Reading the interface between a minibinder and a nucleotidyltransferase-like protein

The target is a nucleotidyltransferase-like protein from Bradyrhizobium. Its binding site is largely helical, with basic side chains surrounding a small nonpolar patch.

Target sequence: MQAPTRNQRELGRRIDTFLKSDARGIEAHELIQRLSTVGKVGIFGGMVRDIARSGSDAFASDIDLVVEGDADDLAGLFAGGTAERNRFGGYRLDGHHVKFDVWALHNTWAIKEGLVRASGLGDLIKTTFFDWDAVVYIPLEHKLHCSADYFERIDSGVVTINLEQNPNPLGAIARTLRLLVDWEVGLSQHLADFLWQQIRAYDVNSLVRAQKYTLGHVPVKRQSIPVLHRKLSARDFFQKDFRYPRNGRAWA

Starting 63-residue minibinder: MLKEKITKKYIKKYKKLLKLDKKKEYEKLLEEFEKDMKENGIDDEDIDEGFRMFIKVLDEKLK

Modelled complex:
């Protein structure tokens, strides 16, 4: 596990190394070359965040690729293949070493809904629920898009909300609980308040099932949800972050 | 009806614990609630919904 990257140049080098030498990365690079016939291609969100935070060996999820190009041209590239169309107008591809989610820029939910006005892939950084996901790498241009303080935010160990409106509130809750419990990341007061409101809005079975569905496991079990709710309710609003008490005791 | 009777029993105990600010005893009470529900054959979905009542009670107290 590598230390967090300190700047755009270092992050770009880590991603380029991954694309050249990792079996998943080589496969991704090949797909990126094919997609580039439609338009500019960006690697978005989770992969870039994980490489920035911990390095490529810690990355174990799907690769998200966004194409700055015509959605119909992108559809034509996948016509007659085995790609599965998702509910957001994107394509799921099963590679030999990794799975891909691919979509056209203007099919990004926040852009399609008019919440974010986009002229290029760089505007994707405005569309993420978490600030830590607000990063895009364009490998064929060797160009990274992120806020000036992105690396400071990663190094702080505190995550916050970037764009609160999202198509999958239960998924956002599940990912917040993973950050809080499994990754031991601090939540900003804004994100902690979101979590507090969502725990109160959803029934407990929905919260448990969302974790299993999204993550494949349940970081916060049903008996722990009222405990988390109480801790959130009693949090010190003048602290910079909220952290899950991980003192080795079971929350069960 | 049985699930509601069990829930009401434990909510009454929880309200008393909130008055006394006994944090460690909250976790034990929640474990006992779940055990009691399981021993009475209440299914997981109804047990999960029973846990929501503790959230509601704390919210009401904090208003």
């Amino acid at each position: 596990m590598q230390a967090p990257t300190r700047n755009q140049r270092e992050l770009g080098r880590r991603i380029d190394t991954f694309l050249k030498s990792d079996a998943r990365g080589i496969e991704a690079h090949e797909l990126i070359q094919r997609l580039s016939t439609v338009g500019k291609v960006g690697i978005f969100g989770g992969m870039v965040r994980d490489i920035a935070r911990s390095g490529s060996d810690a990355f174990a999820s799907d690769i998200d690729l966004v194409v700055e190009g015509d959605a119909d041209d992108l559809a034509g590239l996948f016509a007659g293949g085995t790609a599965e169309r998702n509910r957001f107008g994107g394509y799921r591809l099963d590679g030999h070493h990794v799975k891909f989610d691919v979509w056209a820029l203007h099919n990004t939910w926040a852009i399609k809904e008019g919440l974010v006005r986009a002229s290029g892939l760089g505007d994707l950084i405005k569309t993420t629920f978490f600030d830590w996901d607000a990063v895009v790498y364009i490998p064929l241009e060797h160009k990274l898009h992120c806020s000036a303080d992105y690396f400071e935010r990663i190094d702080s160990g505190v995550v916050t909300i970037n764009l609160e409106q999202n198509p999958n509130p239960l998924g956002a809750i599940a990912r917040t609980l993973r950050l809080l419990v499994d990754w031991e990341v601090g939540l900003s007061q804004h994100l902690a308040d979101f979590l507090w409101q969502q725990i109160r809005a959803y029934d407990v079975n929905s919260l448990v099932r969302a974790q299993k569905y999204t993550l494949g496991h349940v970081p916060v079990k049903r008996q722990s949800i009222p405990v988390l709710h109480r801790k959130l309710s009693a949090r010190d609003f003048f602290q910079k972050d909220f952290r899950y008490p991980r003192n080795g005791r079971a929350w069960a | 009806m049985l699930k509601e009777k069990i829930t009401k029993k434990y909510i009454k105990k929880y309200k008393k614990l909130l008055k006394l600010d006994k944090k460690k005893e909250y976790e034990k009470l929640l474990e006992e609630f779940e055990k009691d529900m399981k021993e009475n054959g209440i299914d997981d979905e109804d047990i999960d919904e029973g846990f929501r009542m503790f959230i509601k009670v704390l919210d009401e107290k904090l208003k």

All structures and binding effects here come from computational prediction, not laboratory measurement. Residues numbered up to 63 are the binder's, and higher numbers are the target's. Initially, binder L30, F51, F54 and I55 gather around target P226, while acidic side chains pair with target R200, R222 and R230. Each variant is built on the running best and compared with it.

With Y14F/Y26I, the binder is predicted to end up binding better. Y14, in helix 1, only grazes R230, and F14 has no steady target contact. In helix 2, Y26 rests against R230, whereas I26 meets V227, plausibly a better match of nonpolar surfaces. Either substitution could be responsible, and both carry forward.

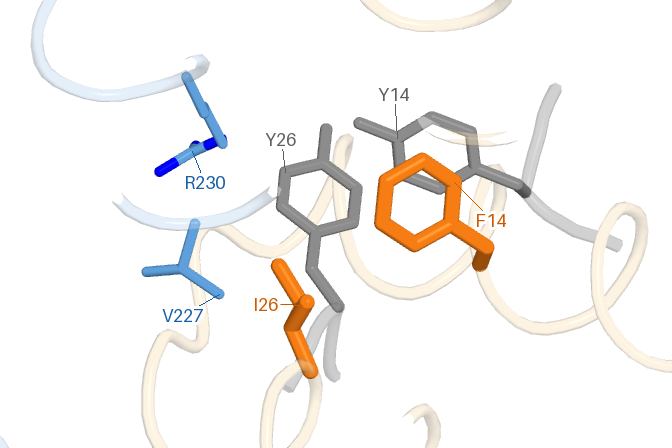
Y14F/Y26I near target V227 and R230, with old side chains gray, new ones orange and target residues blue. Dashes in these pictures mark polar contacts in a single prediction; some don't hold up in repeat predictions, and the text doesn't count them.

The predicted effect of L30F is strongly unfavorable for binding. L30, in helix 2, fits against Q223 and P226, but with phenylalanine the binder cannot be placed reliably. The ring may be too bulky for this spot.

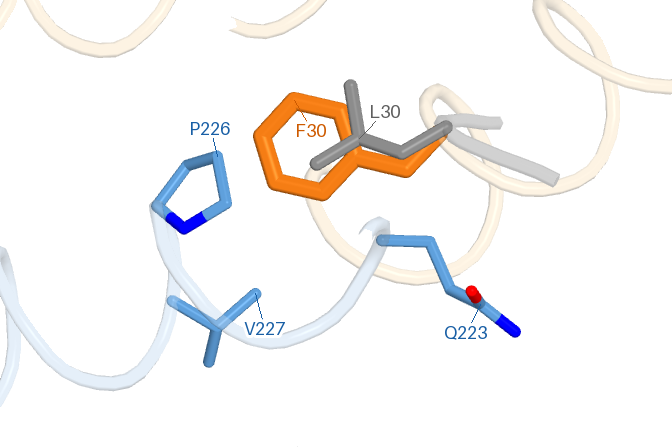
L30F beside target Q223, P226 and V227.

When L62V is introduced, the modelled complex is much weaker. L62 lies against S233 at the end of helix 3, and valine leaves the binding arrangement uncertain. Valine is less suited to helices, though that one contact hardly explains so large an effect.

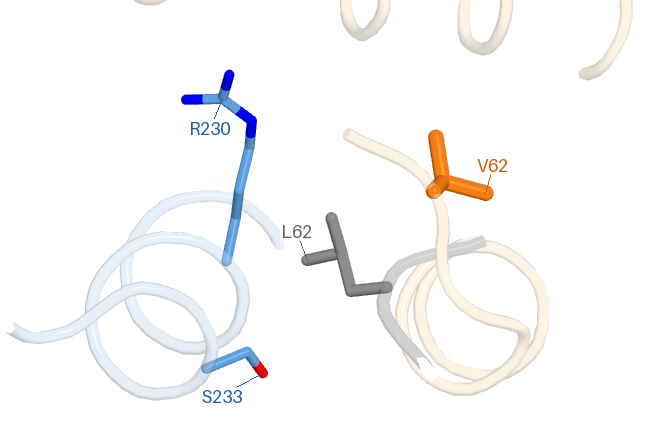
L62V overlaid on the earlier pose, near target R230 and S233.

As for K24E, the binder is expected to bind better, making this the running best. K24, in helix 2, only brushes N247, and E24 brushes N247 and G248. No salt bridge appears, so the benefit may come from a more negative binder facing a basic surface.

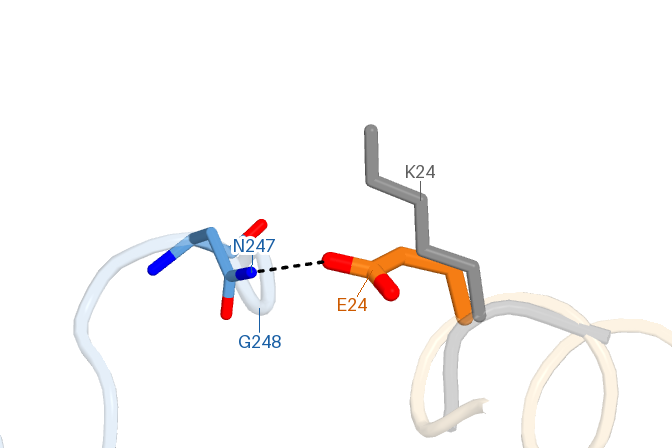
K24E beside target N247 and G248.

For E34M/D44I, the computed effect on binding is highly unfavorable. E34 in helix 2 and D44 in helix 3 both form salt bridges with R222, and D44 also hydrogen-bonds to N205. Nonpolar replacements can do neither, and no dependable complex emerges.

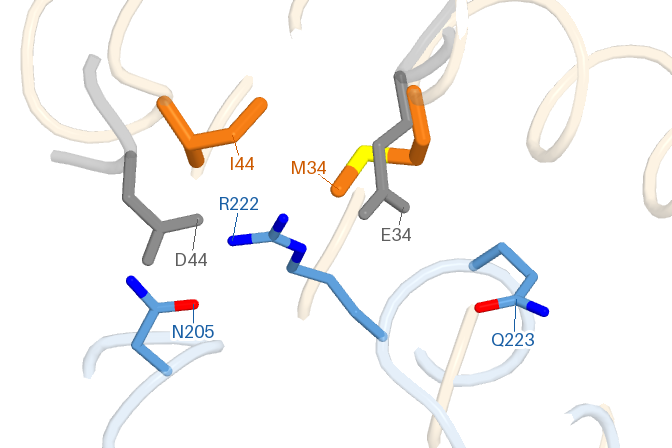
E34M/D44I overlaid on the earlier pose, near target N205, R222 and Q223.

When D44Q is introduced, the predicted complex is far weaker, with no clear binding geometry. Glutamine could still hydrogen-bond to N205, but it is longer and neutral, suggesting that aspartate's reach or its charge beside R222 matters.

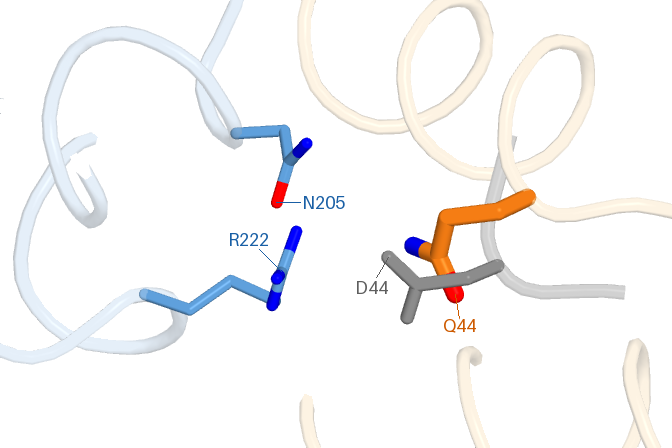
D44Q beside target N205 and R222.

With E31K/D48E, the binder ends up much worse in predicted binding, and its placement is unresolved. E31, in helix 2, hydrogen-bonds to Q223, while D48, in helix 3, bonds to the backbone of V204 and N205. A longer acid might spoil that geometry, or lysine might be unwelcome near this basic site.

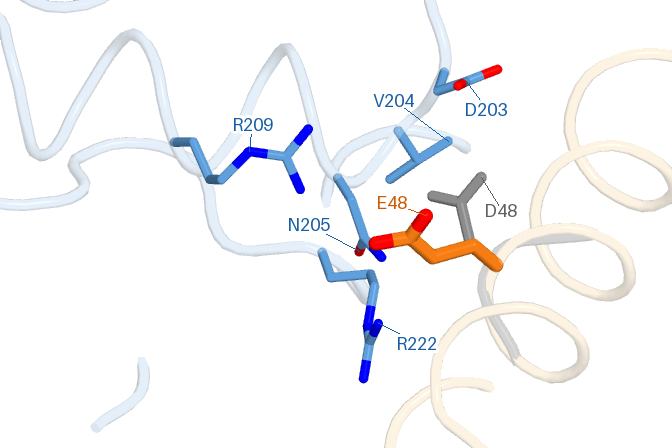
D48E overlaid on the earlier pose, near target D203, V204 and N205.

The modelled effect of D44I alone is strongly unfavorable for binding. Isoleucine cannot keep the polar links to N205 and R222, and no convincing complex forms. Replacing D44 is thus costly even with E34 intact.

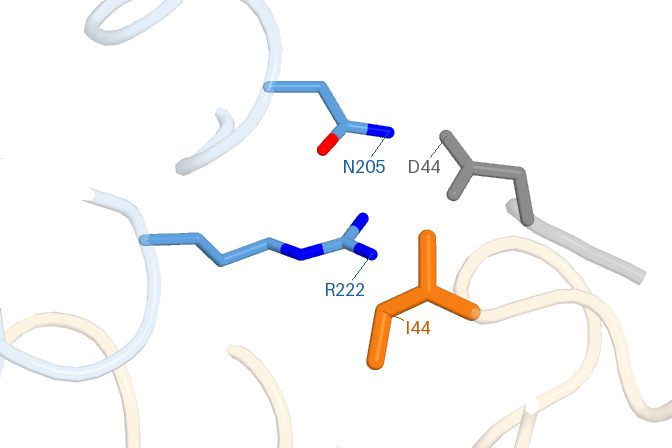
D44I overlaid on the earlier pose, near target N205 and R222.

When R52W is introduced, the complex is predicted to be much weaker. From helix 3, R52 hydrogen-bonds to the backbone of I199, R200 and Y202. Tryptophan yields no trustworthy placement, probably because its rigid ring and single donor cannot reproduce that network.

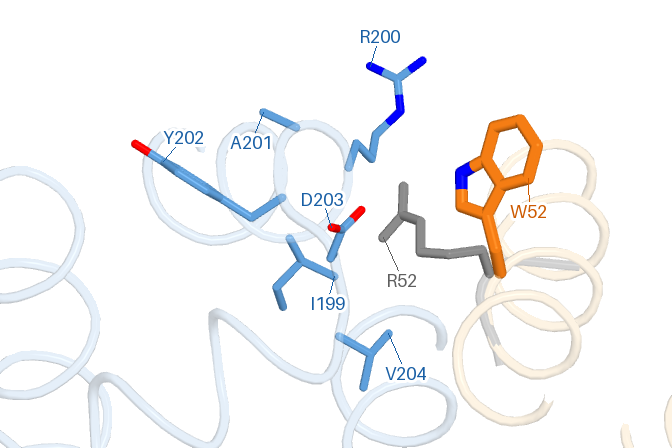
R52W overlaid on the earlier pose, near target I199, R200, Y202 and D203.

As for D59E, predicted binding ends up far worse. D59, in helix 3, packs against R200, forms a salt bridge with it and hydrogen-bonds to H229. E59 keeps the bridge but loses that packing and merely rests against H229. Some contacts from L18, D21 and K23 also disappear, so the extra carbon may shift the wider fit.

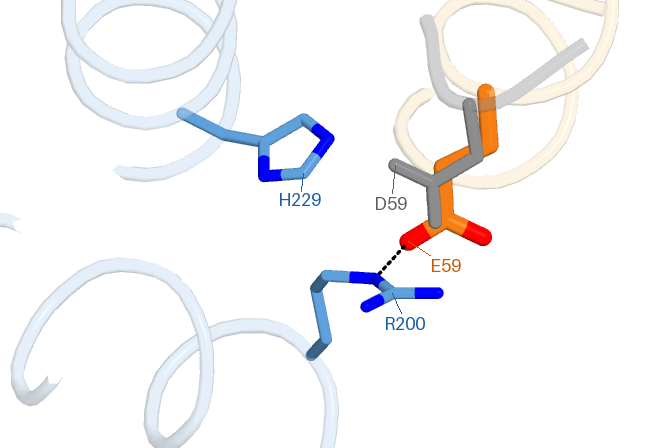
D59E beside target R200 and H229.

For L30F/E31H, the expected effect on binding is very unfavorable. The original pair contacts Q223, with L30 also touching P226, while the new pair gives no reliable arrangement. L30F is already damaging alone, so histidine's own effect is unclear.

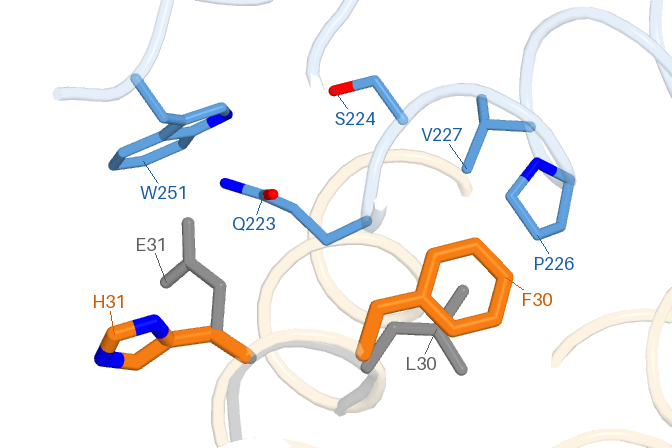
L30F/E31H overlaid on the earlier pose, near target Q223, S224 and P226.

When D21W/D59S is introduced, the computed complex is far weaker and its geometry doubtful. D21, in a binder loop, forms salt bridges with R230 and K231, and D59 pairs with R200. Removing both charges probably loosens two separate anchors, though their shares cannot be separated.

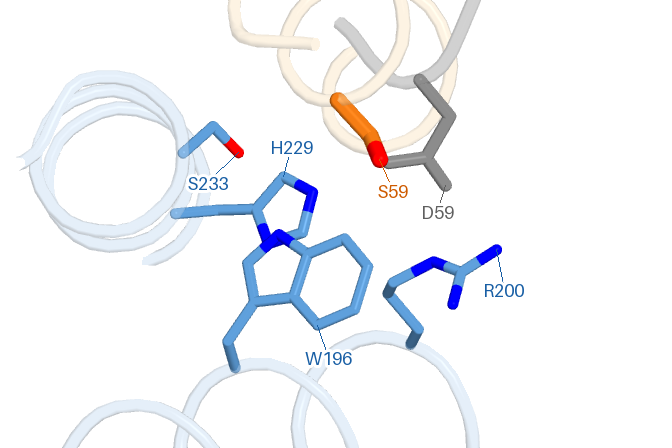
D59S overlaid on the earlier pose, near target W196, R200 and H229.

With E27N/L30I, the binder is predicted to bind much worse and has no settled position. E27, in helix 2, hydrogen-bonds to S224 and lies against V227. Asparagine may fall short of these partners, or isoleucine's branching may fit Q223 and P226 less well than leucine's.

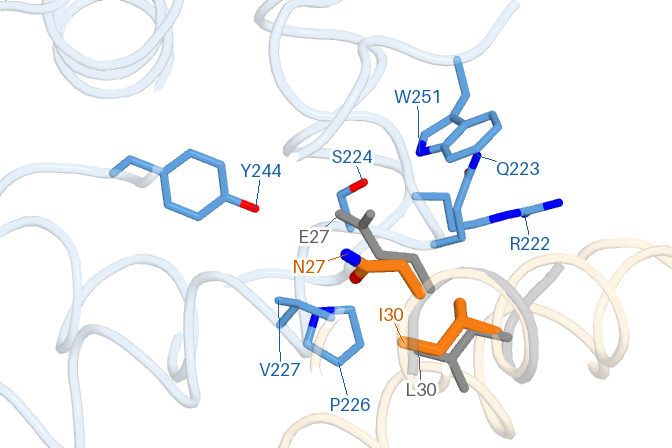
E27N/L30I overlaid on the earlier pose, near target Q223, S224, P226 and V227.

The predicted effect of E31S/F51H is sharply unfavorable for binding, leaving the new contacts uncertain. F51, in helix 3, nestles among V204, R222, Q223 and P226. Smaller, more polar histidine may fill that space poorly, and serine may not reach E31's partner, Q223.

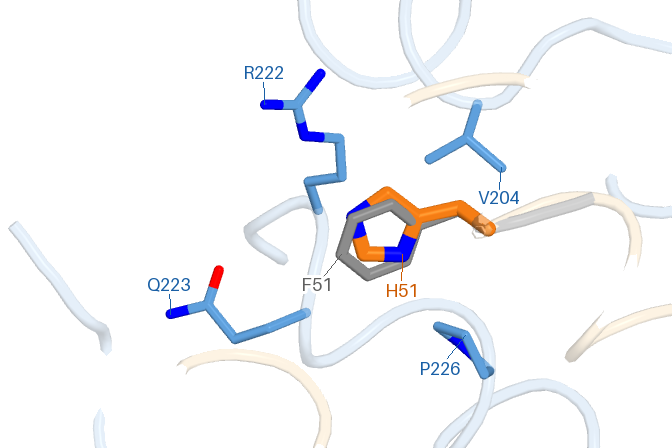
F51H overlaid on the earlier pose, near target V204, R222, Q223 and P226.

When L18W/F51M is introduced, the modelled complex is much weaker and poorly defined. L18, in helix 1, meets R230 through packing and a backbone hydrogen bond. Tryptophan could crowd that spot, while methionine lacks the flat ring that F51 sets among its four neighbors.

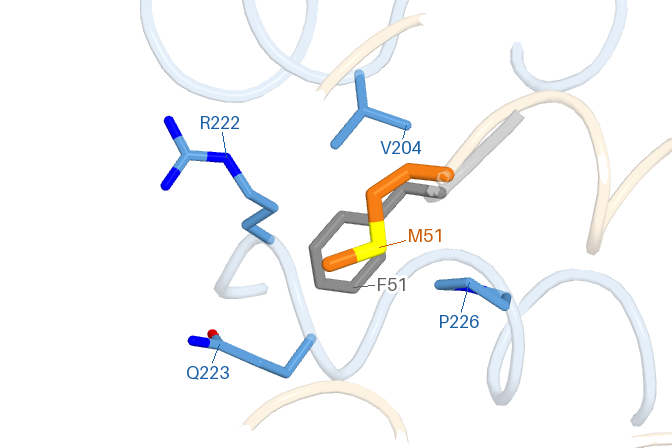
F51M beside target V204, R222, Q223 and P226.

As for K23L, the binder is predicted to bind far better, and it becomes the running best. K23, in helix 2, touches V227 and Y244 and hydrogen-bonds to the backbone of P245. L23 instead lies against R230, K231 and W251. Leucine likely suits the tryptophan ring and the carbon stems of the basic residues, without bringing another positive charge near them.

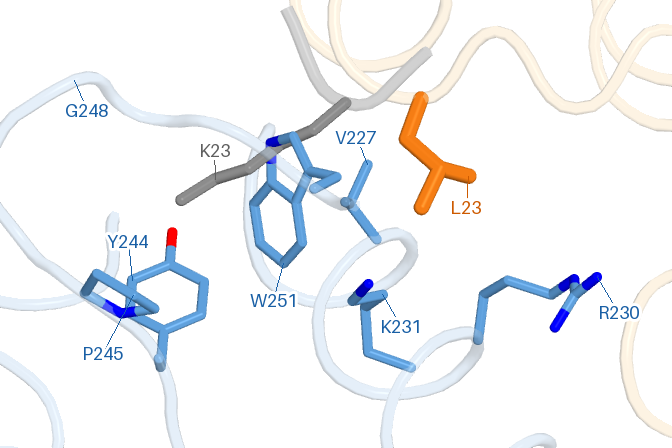
K23L beside target V227, R230, K231, Y244, P245 and W251.

For L58V/L62S, the computed effect on binding is favorable, and both helix 3 substitutions are kept. V58 retains L58's contacts with H229 and R230 but gives up P226, which F14 now reaches. S62 only skims S233, as L62 does by this stage. A smaller residue at 58 may let the helices settle differently, but neither change is tested alone. The contacts do not explain why serine is accommodated at 62 here when valine was not earlier.

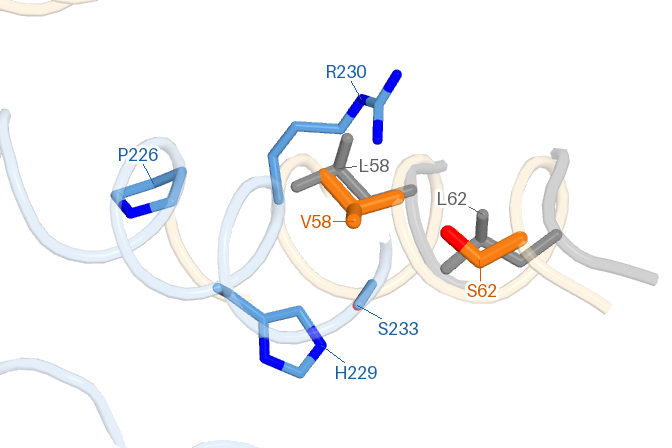
L58V/L62S beside target P226, H229, R230 and S233.

The best design overall carries Y14F/K23L/K24E/Y26I/L58V/L62S. It has a confidently modelled interface and is predicted to bind far better than the start.

Its sequence: MLKEKITKKYIKKFKKLLKLDKLEEIEKLLEEFEKDMKENGIDDEDIDEGFRMFIKVVDEKSK

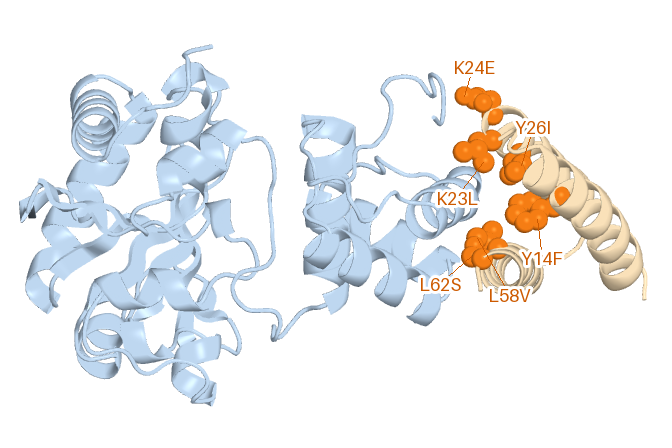
The final complex, with the target pale blue, the binder pale orange and side chains that differ from the start as orange spheres.

The predictions favor a closely fitted nonpolar center. Binder F14, L30, F51, F54 and I55 surround target P226, L23 and I26 cover V227, and V58 meets H229 and R230. Leucine is preferred at 30, and over lysine at 23, where it also reaches W251. Phenylalanine looks safest at 51, although its replacements are only tested alongside other changes.

Around that center, the predictions favor polar side chains of the right charge and length: D21 for R230, E34 and D44 for R222, and D59 for R200 and H229. E27, E31 and D48 supply hydrogen bonds, R52 sits against D203, and glutamate is preferred to lysine at 24. The changes to avoid are neutralizing D44, lengthening D59 and placing a bulky aromatic ring at 30 or 52.